Client: My target is a bacterial DUF4258 domain-containing protein.

Target sequence: MSETLETVKKLVAAGQVRISEHGYDEIAADGIYVRDILAGVGKATIVEDYPTFPKGRAVLVLQFDRDTQPIHVVWGIPKGLTSPAVVVTAYRPDPDRWDRTFTKRRGKDE

Starting minibinder: NIAKEFLELSKEARKKLSESDLKALYSGMIEYAKDFKEEVGGNPSEEEIDVLMDKFMIFMKIFLMNQ

Co-folded model of the target and the binder:
């Protein structure tokens, strides 16, 4: 369970969302739609949790788009603020770098 | 490519972040690099270096999310 992710879900449901400049660039590059990021967060699963960053909390999650294709999204909440939830970055996970569940990084030497 | 993106993101961070924020960012990167080195236990593979670089870029993007 991630307190950061639960907070992100509430903020998104309340429409309190922003997309960072880097998030926009990567969404465009990977052919990801903002609507799919927003729609998928309610069922997101944690990949990596970063709860104690000096500039705020963040979490990397696995989501699925409308075609059931995987998306990785880094959500952040700026330090000292209760809103908004920020899409820090989003991309389609590379199956050569991630396991079949897209939740663990591959170890190539094993 | 990761190396080009890393360099451009690092340039942006040095330009936009305060000295204290840069110190905090670099301290976090160094601490993560120490954990990475212990986990690998030897010379990292190219894939392991790519993972490290990816994590560093995520850290920089979080620091640059502003507000």

Consultant: All the structures and effects I describe are model predictions, untested by experiment.

Client: Binder Leu9 and Lys61 both rest against target His22, and Lys61 forms a salt bridge with target Glu26. Evaluate the effect of L9I+K61Y on affinity.

Consultant: Predicted affinity decreases sharply, and the candidate has no reliable placement on the target. Tyrosine cannot replace the charge pair with Glu26, which may contribute. The starting design remains our template, the best so far.

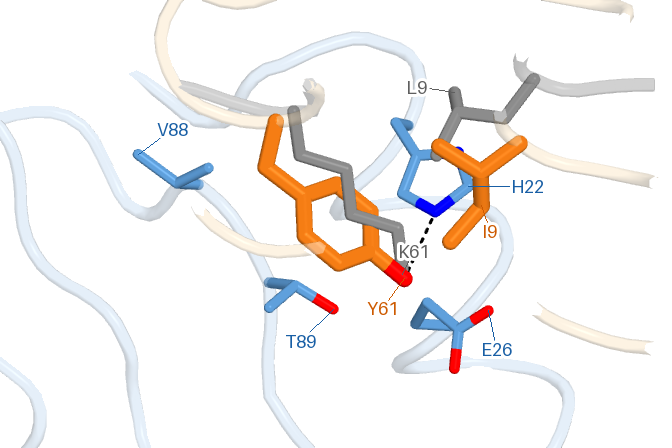
K61Y and L9I near target His22 and Glu26, with old side chains gray, new ones orange and target residues blue. Here and below, any dashes link polar atoms that lie close in one sampled model; the text follows the consensus of the predictions, so the two can differ.

Client: Binder Glu47 has no stable partner, Asp50 grazes target Arg97, and Phe63 lies against target Pro54 and Lys55. Should E47K+D50E+F63W be avoided?

Consultant: Not necessarily; it's predicted to be neutral, so the template stays. Trp63 keeps the same partners, Glu50 has none, and Lys47 only brushes target Asp96, Gly107 and Glu110. Binder Ile62 gains target Val74, but the interface seems too little altered to matter.

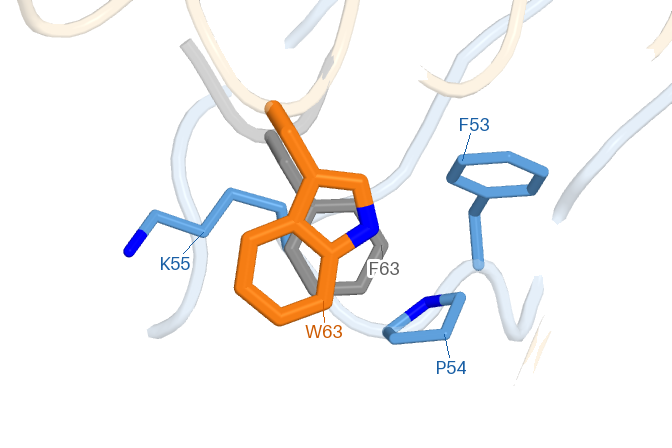
F63W beside target Phe53, Pro54 and Lys55.

Client: Binder Glu5 sits near the like-charged target Glu26, Lys16 skims target Glu21, and Ala24 touches target Pro54. Would ordering E5N+K16Y+A24Y give me a better binder?

Consultant: No, a worse one is predicted, with an uncertain binding position. Tyrosine may be too bulky for alanine's place beside Pro54, though there are no dependable contacts to confirm that.

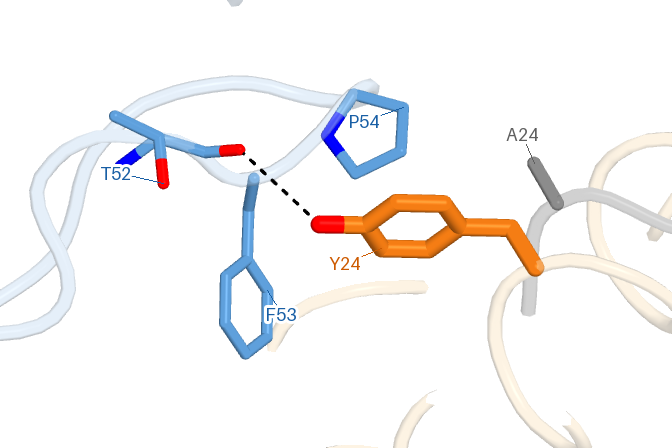
A24Y beside target Thr52, Phe53 and Pro54.

Client: In the binder's third helix, Glu47 lacks a partner and Val51 leans on target Arg105. Would E47K+V51A be a step backward?

Consultant: No, it's a large predicted step forward, and becomes the template. Lys47 hydrogen-bonds to the target's Asp96 backbone and meets its Glu110, while Ala51 hardly reaches Arg105. Binder Asn43 and Glu48 now engage target Lys108. Since E47K also appears in the neutral candidate, the smaller alanine may be what lets this region settle, but neither substitution is tested alone.

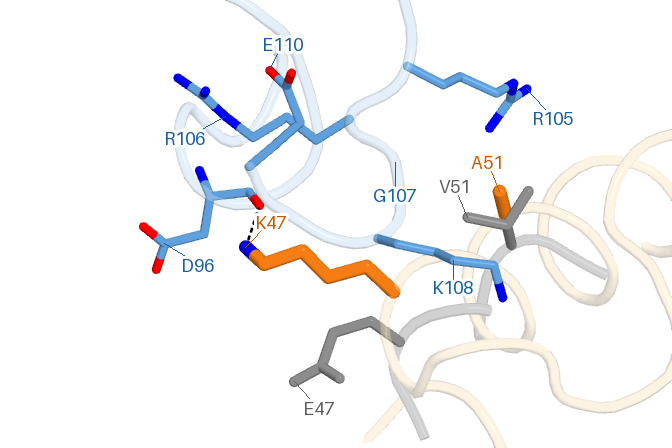
E47K and V51A with target Asp96, Arg105, Lys108 and Glu110.

Client: Binder Glu48 touches target Gly107 and pairs with its Lys108. Binder Leu64 grazes target His22, and Asn66 hydrogen-bonds to target Arg18 and touches its Pro78. What does E48D+L64N+N66V do to affinity?

Consultant: Computed affinity falls steeply, and no convincing complex emerges. The shorter aspartate may miss Lys108, and valine's side chain cannot hydrogen-bond.

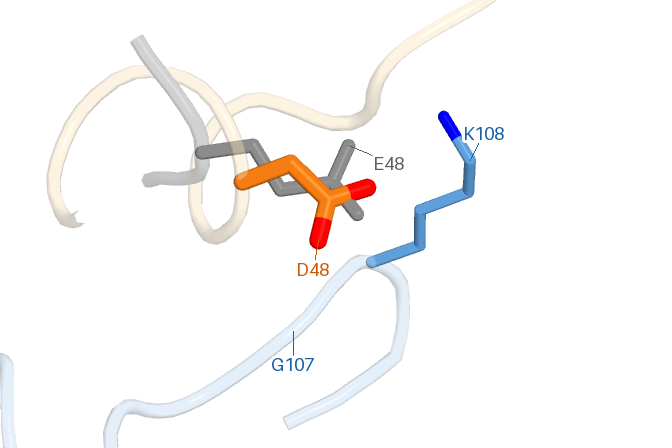
E48D overlaid on the template's pose, near target Gly107 and Lys108.

Client: Binder Leu9 contacts target His22, and Asp21, in the second helix, forms a salt bridge with target Lys55. Should I avoid L9W+D21M?

Consultant: Yes, predicted binding drops heavily, leaving the binder's position unresolved. Methionine removes the charge facing Lys55, and tryptophan may crowd His22.

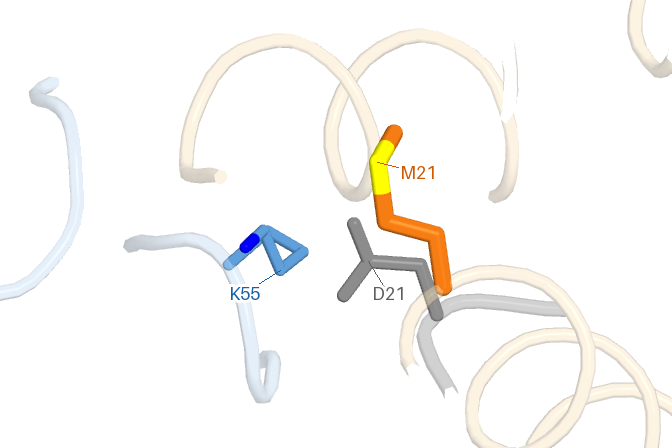
D21M overlaid on the template's pose, beside target Lys55.

Client: Binder Glu12 hydrogen-bonds to target His22, close to the target's acidic Glu21. Binder Asp50 and Ala51 brush target Arg97 and Arg105, respectively. Would ordering E12Y+D50N+A51E get me a better binder?

Consultant: No, the model expects a worse one. Tyr12 rests on His22 without the hydrogen bond, Asn50 has no lasting contact, and Glu51 presses on Arg105. Binder Asn43 and Lys47 lose their hydrogen bonds to the target, perhaps because a larger residue at 51 displaces that region.

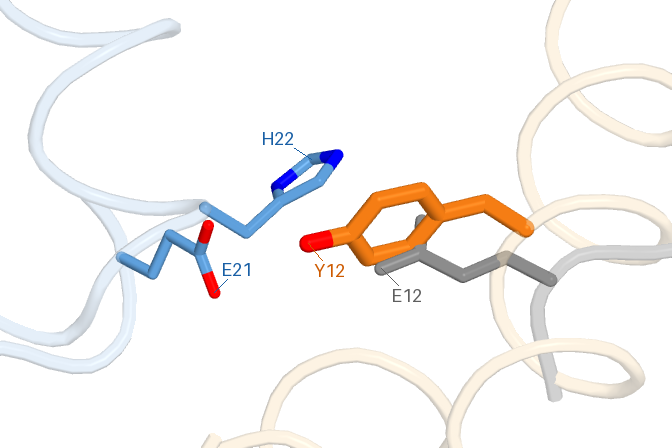
E12Y beside target Glu21 and His22.

Client: Binder loop residue Asn43 has a backbone hydrogen bond with target Lys108, while binder Glu48 and Asp54 form salt bridges with target Lys108 and Arg105. Would N43W+E48N+D54W set the binder back?

Consultant: Yes, modelled binding worsens. Trp54 nestles against target Leu60, Tyr91, Trp98 and Arg105, and binder Asp50 pairs with target Arg97. But both original salt bridges go, Trp43 finds no partner, and binder Lys47 loses its hydrogen bond. The added packing apparently cannot repay those losses.

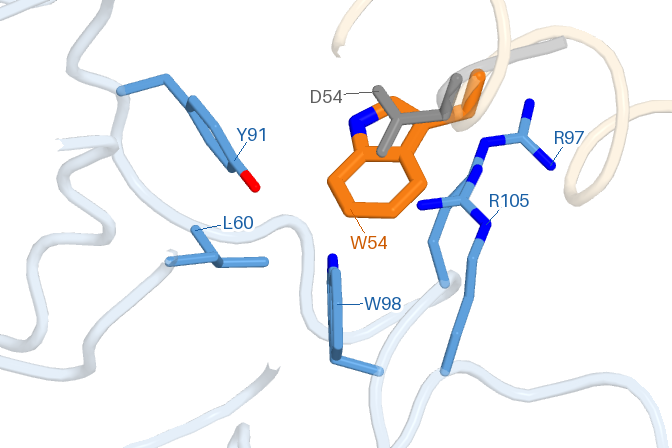
D54W among target Leu60, Tyr91, Trp98 and Arg105.

Client: Binder Asp21 pairs with target Lys55, and Leu64 skims target His22. Binder Met65 sits against target Gly76, Pro78, Val86 and Val88, with a backbone hydrogen bond to Arg18. Evaluate D21Y+L64H+M65Y.

Consultant: Expected affinity decreases greatly, with no trustworthy bound arrangement. A rigid tyrosine may fit that nonpolar patch less well than flexible methionine, and the charge at 21 is gone too.

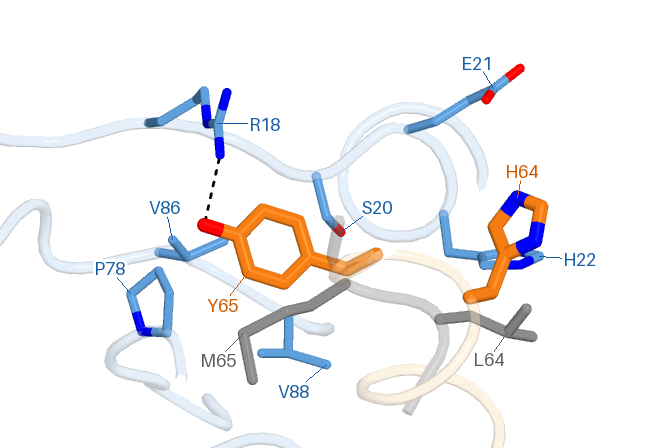
M65Y and L64H near target Arg18, His22, Val86 and Val88.

Client: Binder Asp54 and Lys55 form salt bridges with target Arg105 and Glu48, respectively, and binder Phe59 lies on target Tyr50 and Phe53. Should D54G+K55V+F59K be avoided?

Consultant: Yes, binding drops substantially in the prediction. Gly54 scarcely reaches Arg105, Val55 rests against it, and Lys59 keeps only Phe53. Both salt bridges vanish, as does binder Glu48's with target Lys108. Losing charge pairs and aromatic packing together is the likely cost.

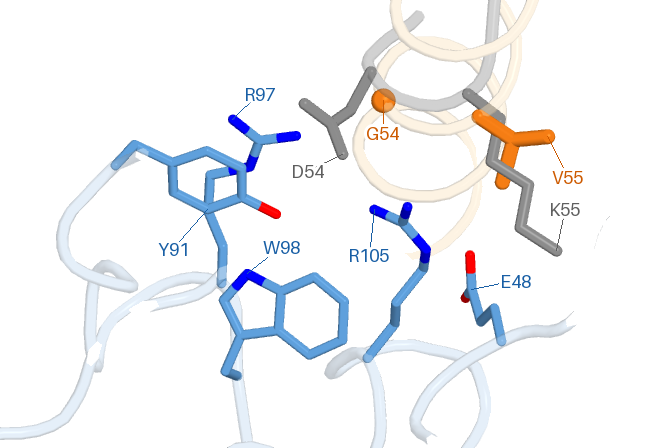
K55V and D54G near target Glu48, Tyr91 and Arg105.

Client: Binder Asp54 pairs with target Arg105, and Ile62 fits against target Tyr50, Phe53 and Ala58. Would D54L+I62P be a better binder to order?

Consultant: No, it's predicted to be much worse, and cannot be placed with confidence. Proline probably distorts the third helix at a hydrophobic contact, while leucine forfeits the salt bridge.

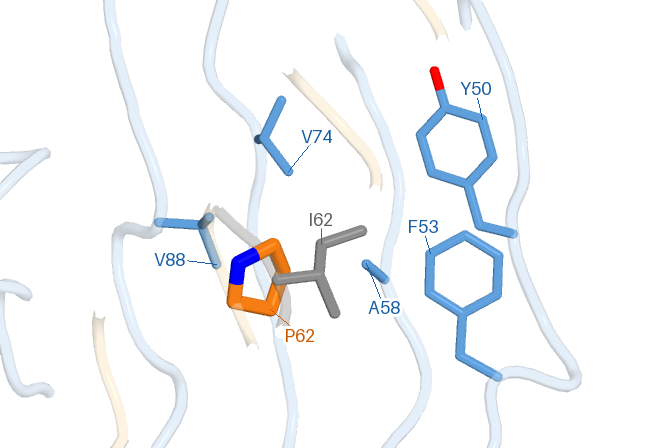
I62P overlaid on the template's pose, among target Tyr50, Phe53, Ala58 and Val74.

Client: Binder Glu12 hydrogen-bonds to target His22, Lys47 does so to the target's Asp96 backbone, and Glu48 pairs with target Lys108. Would E12R+K47R+E48N be a step backward?

Consultant: Yes, predicted binding worsens. Both arginines keep those hydrogen bonds, and Arg47 adds a salt bridge with target Glu110. However, Asn48 merely touches Lys108, and binder Ala24, Asn43 and Ile58 lose contacts. The missing charge at 48 may outweigh the gain.

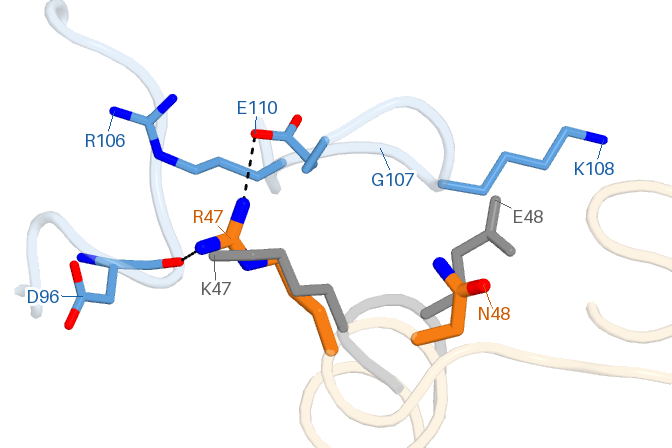
K47R and E48N with target Asp96, Arg106, Lys108 and Glu110.

Client: Binder Asp21 pairs with target Lys55, Pro44 grazes target Lys108, and Met65 covers the patch around target Val86. How does D21V+P44G+M65F affect affinity?

Consultant: It decreases markedly in the model, and the docking is uncertain. Even a nonpolar ring may fit poorly at 65, though the lost salt bridge or a floppier loop could equally be responsible.

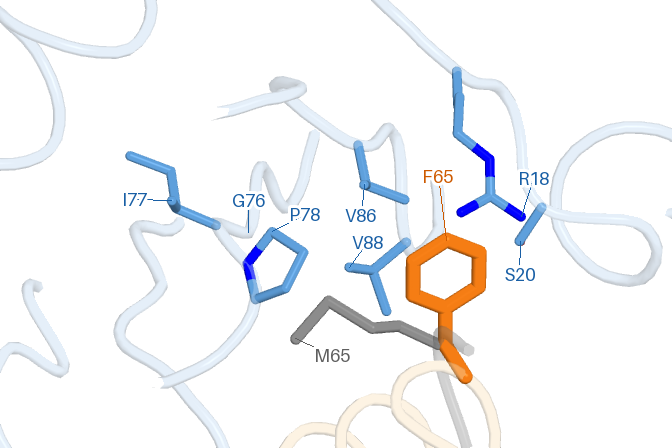
M65F near target Gly76, Pro78, Val86 and Val88.

Client: Binder Glu48 engages target Gly107 and Lys108, Ala51 brushes target Arg105, and Phe63 meets target Pro54 and Lys55. Should I steer clear of E48D+A51V+F63Y?

Consultant: Yes, computed binding drops a long way. Tyr63 adds target Phe53 and Val51 leans on Arg105, but Asp48 hardly reaches its partners, and binder Asn43 and Lys47 lose their hydrogen bonds. This again suggests a need for reach at 48 and little bulk at 51.

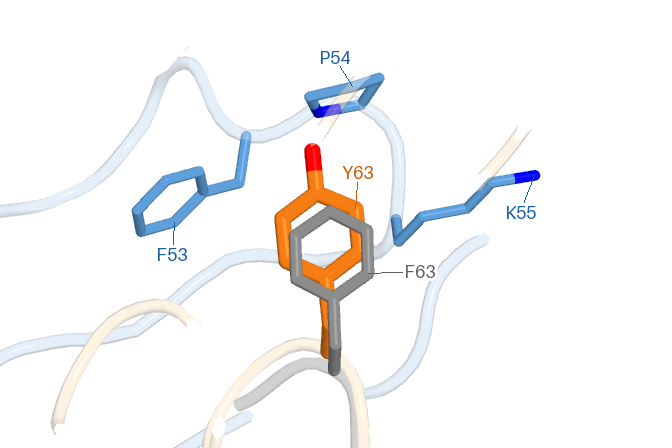
F63Y beside target Phe53, Pro54 and Lys55.

Client: Binder Leu9 touches target His22, Phe63 meets target Pro54 and Lys55, and Asn66 hydrogen-bonds to target Arg18 beside Pro78. Would ordering L9V+F63Y+N66F give me a better binder than I have now?

Consultant: Yes, a better one is predicted, and it becomes the template. Phe66 spreads across target Lys55, Gly76, Ile77, Pro78 and Val86, with a backbone hydrogen bond to that lysine. Tyr63 rests on target Phe53 and Lys55, while Val9 leaves His22 and binder Glu12 loses its hydrogen bond there. Burying the new ring at 66 plausibly drives the gain, although no candidate isolates it.

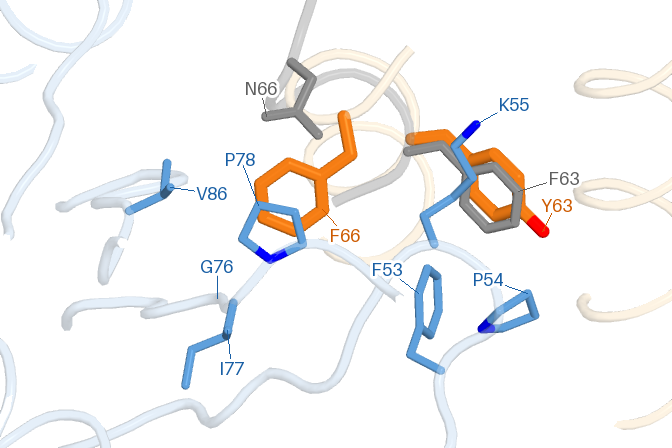
N66F and F63Y with target Phe53, Lys55, Gly76, Ile77, Pro78 and Val86.

Client: Binder Ile2 now contacts target Arg97, Glu48 lies against target Gly107, and Asp54 pairs with target Arg105. Would I2Q+E48R+D54E be a step backward?

Consultant: Yes, predicted binding worsens severely, with no well-defined complex. Arg48 may be repelled by the target's basic stretch around Arg106 and Lys108, and the longer Glu54 may misalign its salt bridge.

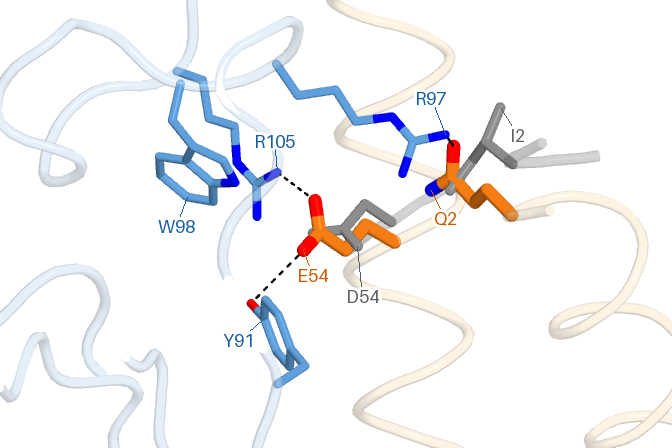
D54E and I2Q near target Tyr91, Arg97, Trp98 and Arg105.

Client: Binder Glu48 touches target Gly107, Tyr63 meets target Phe53 and Lys55, and Met65 sits on target Ser20, Val86 and Val88. Evaluate E48V+Y63W+M65Y.

Consultant: Modelled affinity decreases sharply. Val48 and Trp63 retain those partners, but Tyr65 abandons its patch for target His22. Binder Lys47 also loses its hydrogen bond, and binder Asp54 its packing against target Arg105. Tryptophan at 63 is tolerated in the neutral candidate, so I suspect the other two substitutions.

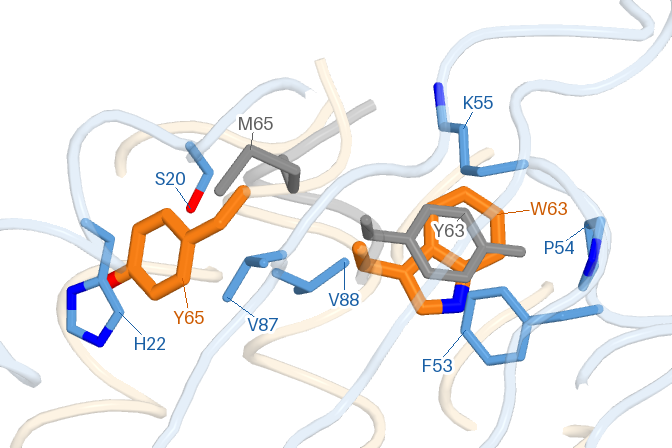
M65Y and Y63W with target Ser20, His22, Phe53, Lys55 and Val88.

Client: Which design comes out best overall?

Consultant: The template carrying L9V+E47K+V51A+F63Y+N66F. It is predicted to bind far better than the start, with a confidently modelled interface.

Its sequence: NIAKEFLEVSKEARKKLSESDLKALYSGMIEYAKDFKEEVGGNPSEKEIDALMDKFMIFMKIYLMFQ

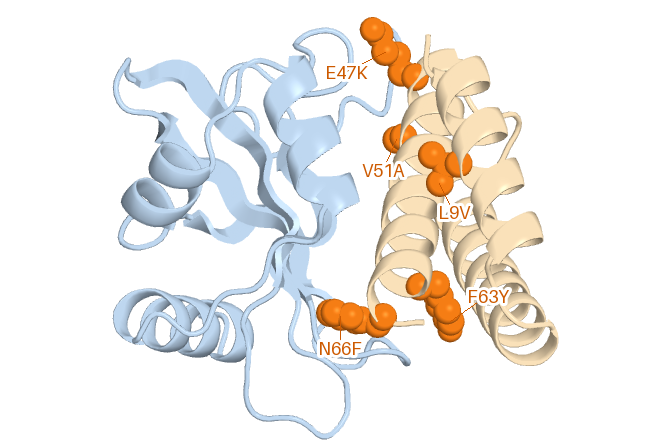
The whole final complex, with the target pale blue, the binder pale orange and side chains that differ from the start as orange spheres.

Client: What does this target want from a binder?

Consultant: The predictions favor an interface carried by the binder's third helix, though every candidate combines substitutions, so single-position preferences are inferences. One half of that helix is hydrophobic: Ile58, Phe59, Ile62 and an aromatic residue at 63 cover target Tyr50, Phe53 and Val74. Flexible Met65 suits target Val86 and Val88, and Phe66 suits the surface from target Gly76 to Pro78.

The other half is mostly charged. It favors binder Lys47 at the target's Asp96 backbone, Glu48 by target Gly107, and a small Ala51 by target Arg105. Salt bridges join binder Asp54 to target Arg105, binder Lys55 to target Glu48 and, from the second helix, binder Asp21 to target Lys55.

In the binder, the predictions argue against rings at 65, proline at 62, extra bulk at 51, and replacing Asp21, Glu48 or Asp54, even with the other acidic residue at 48 or 54.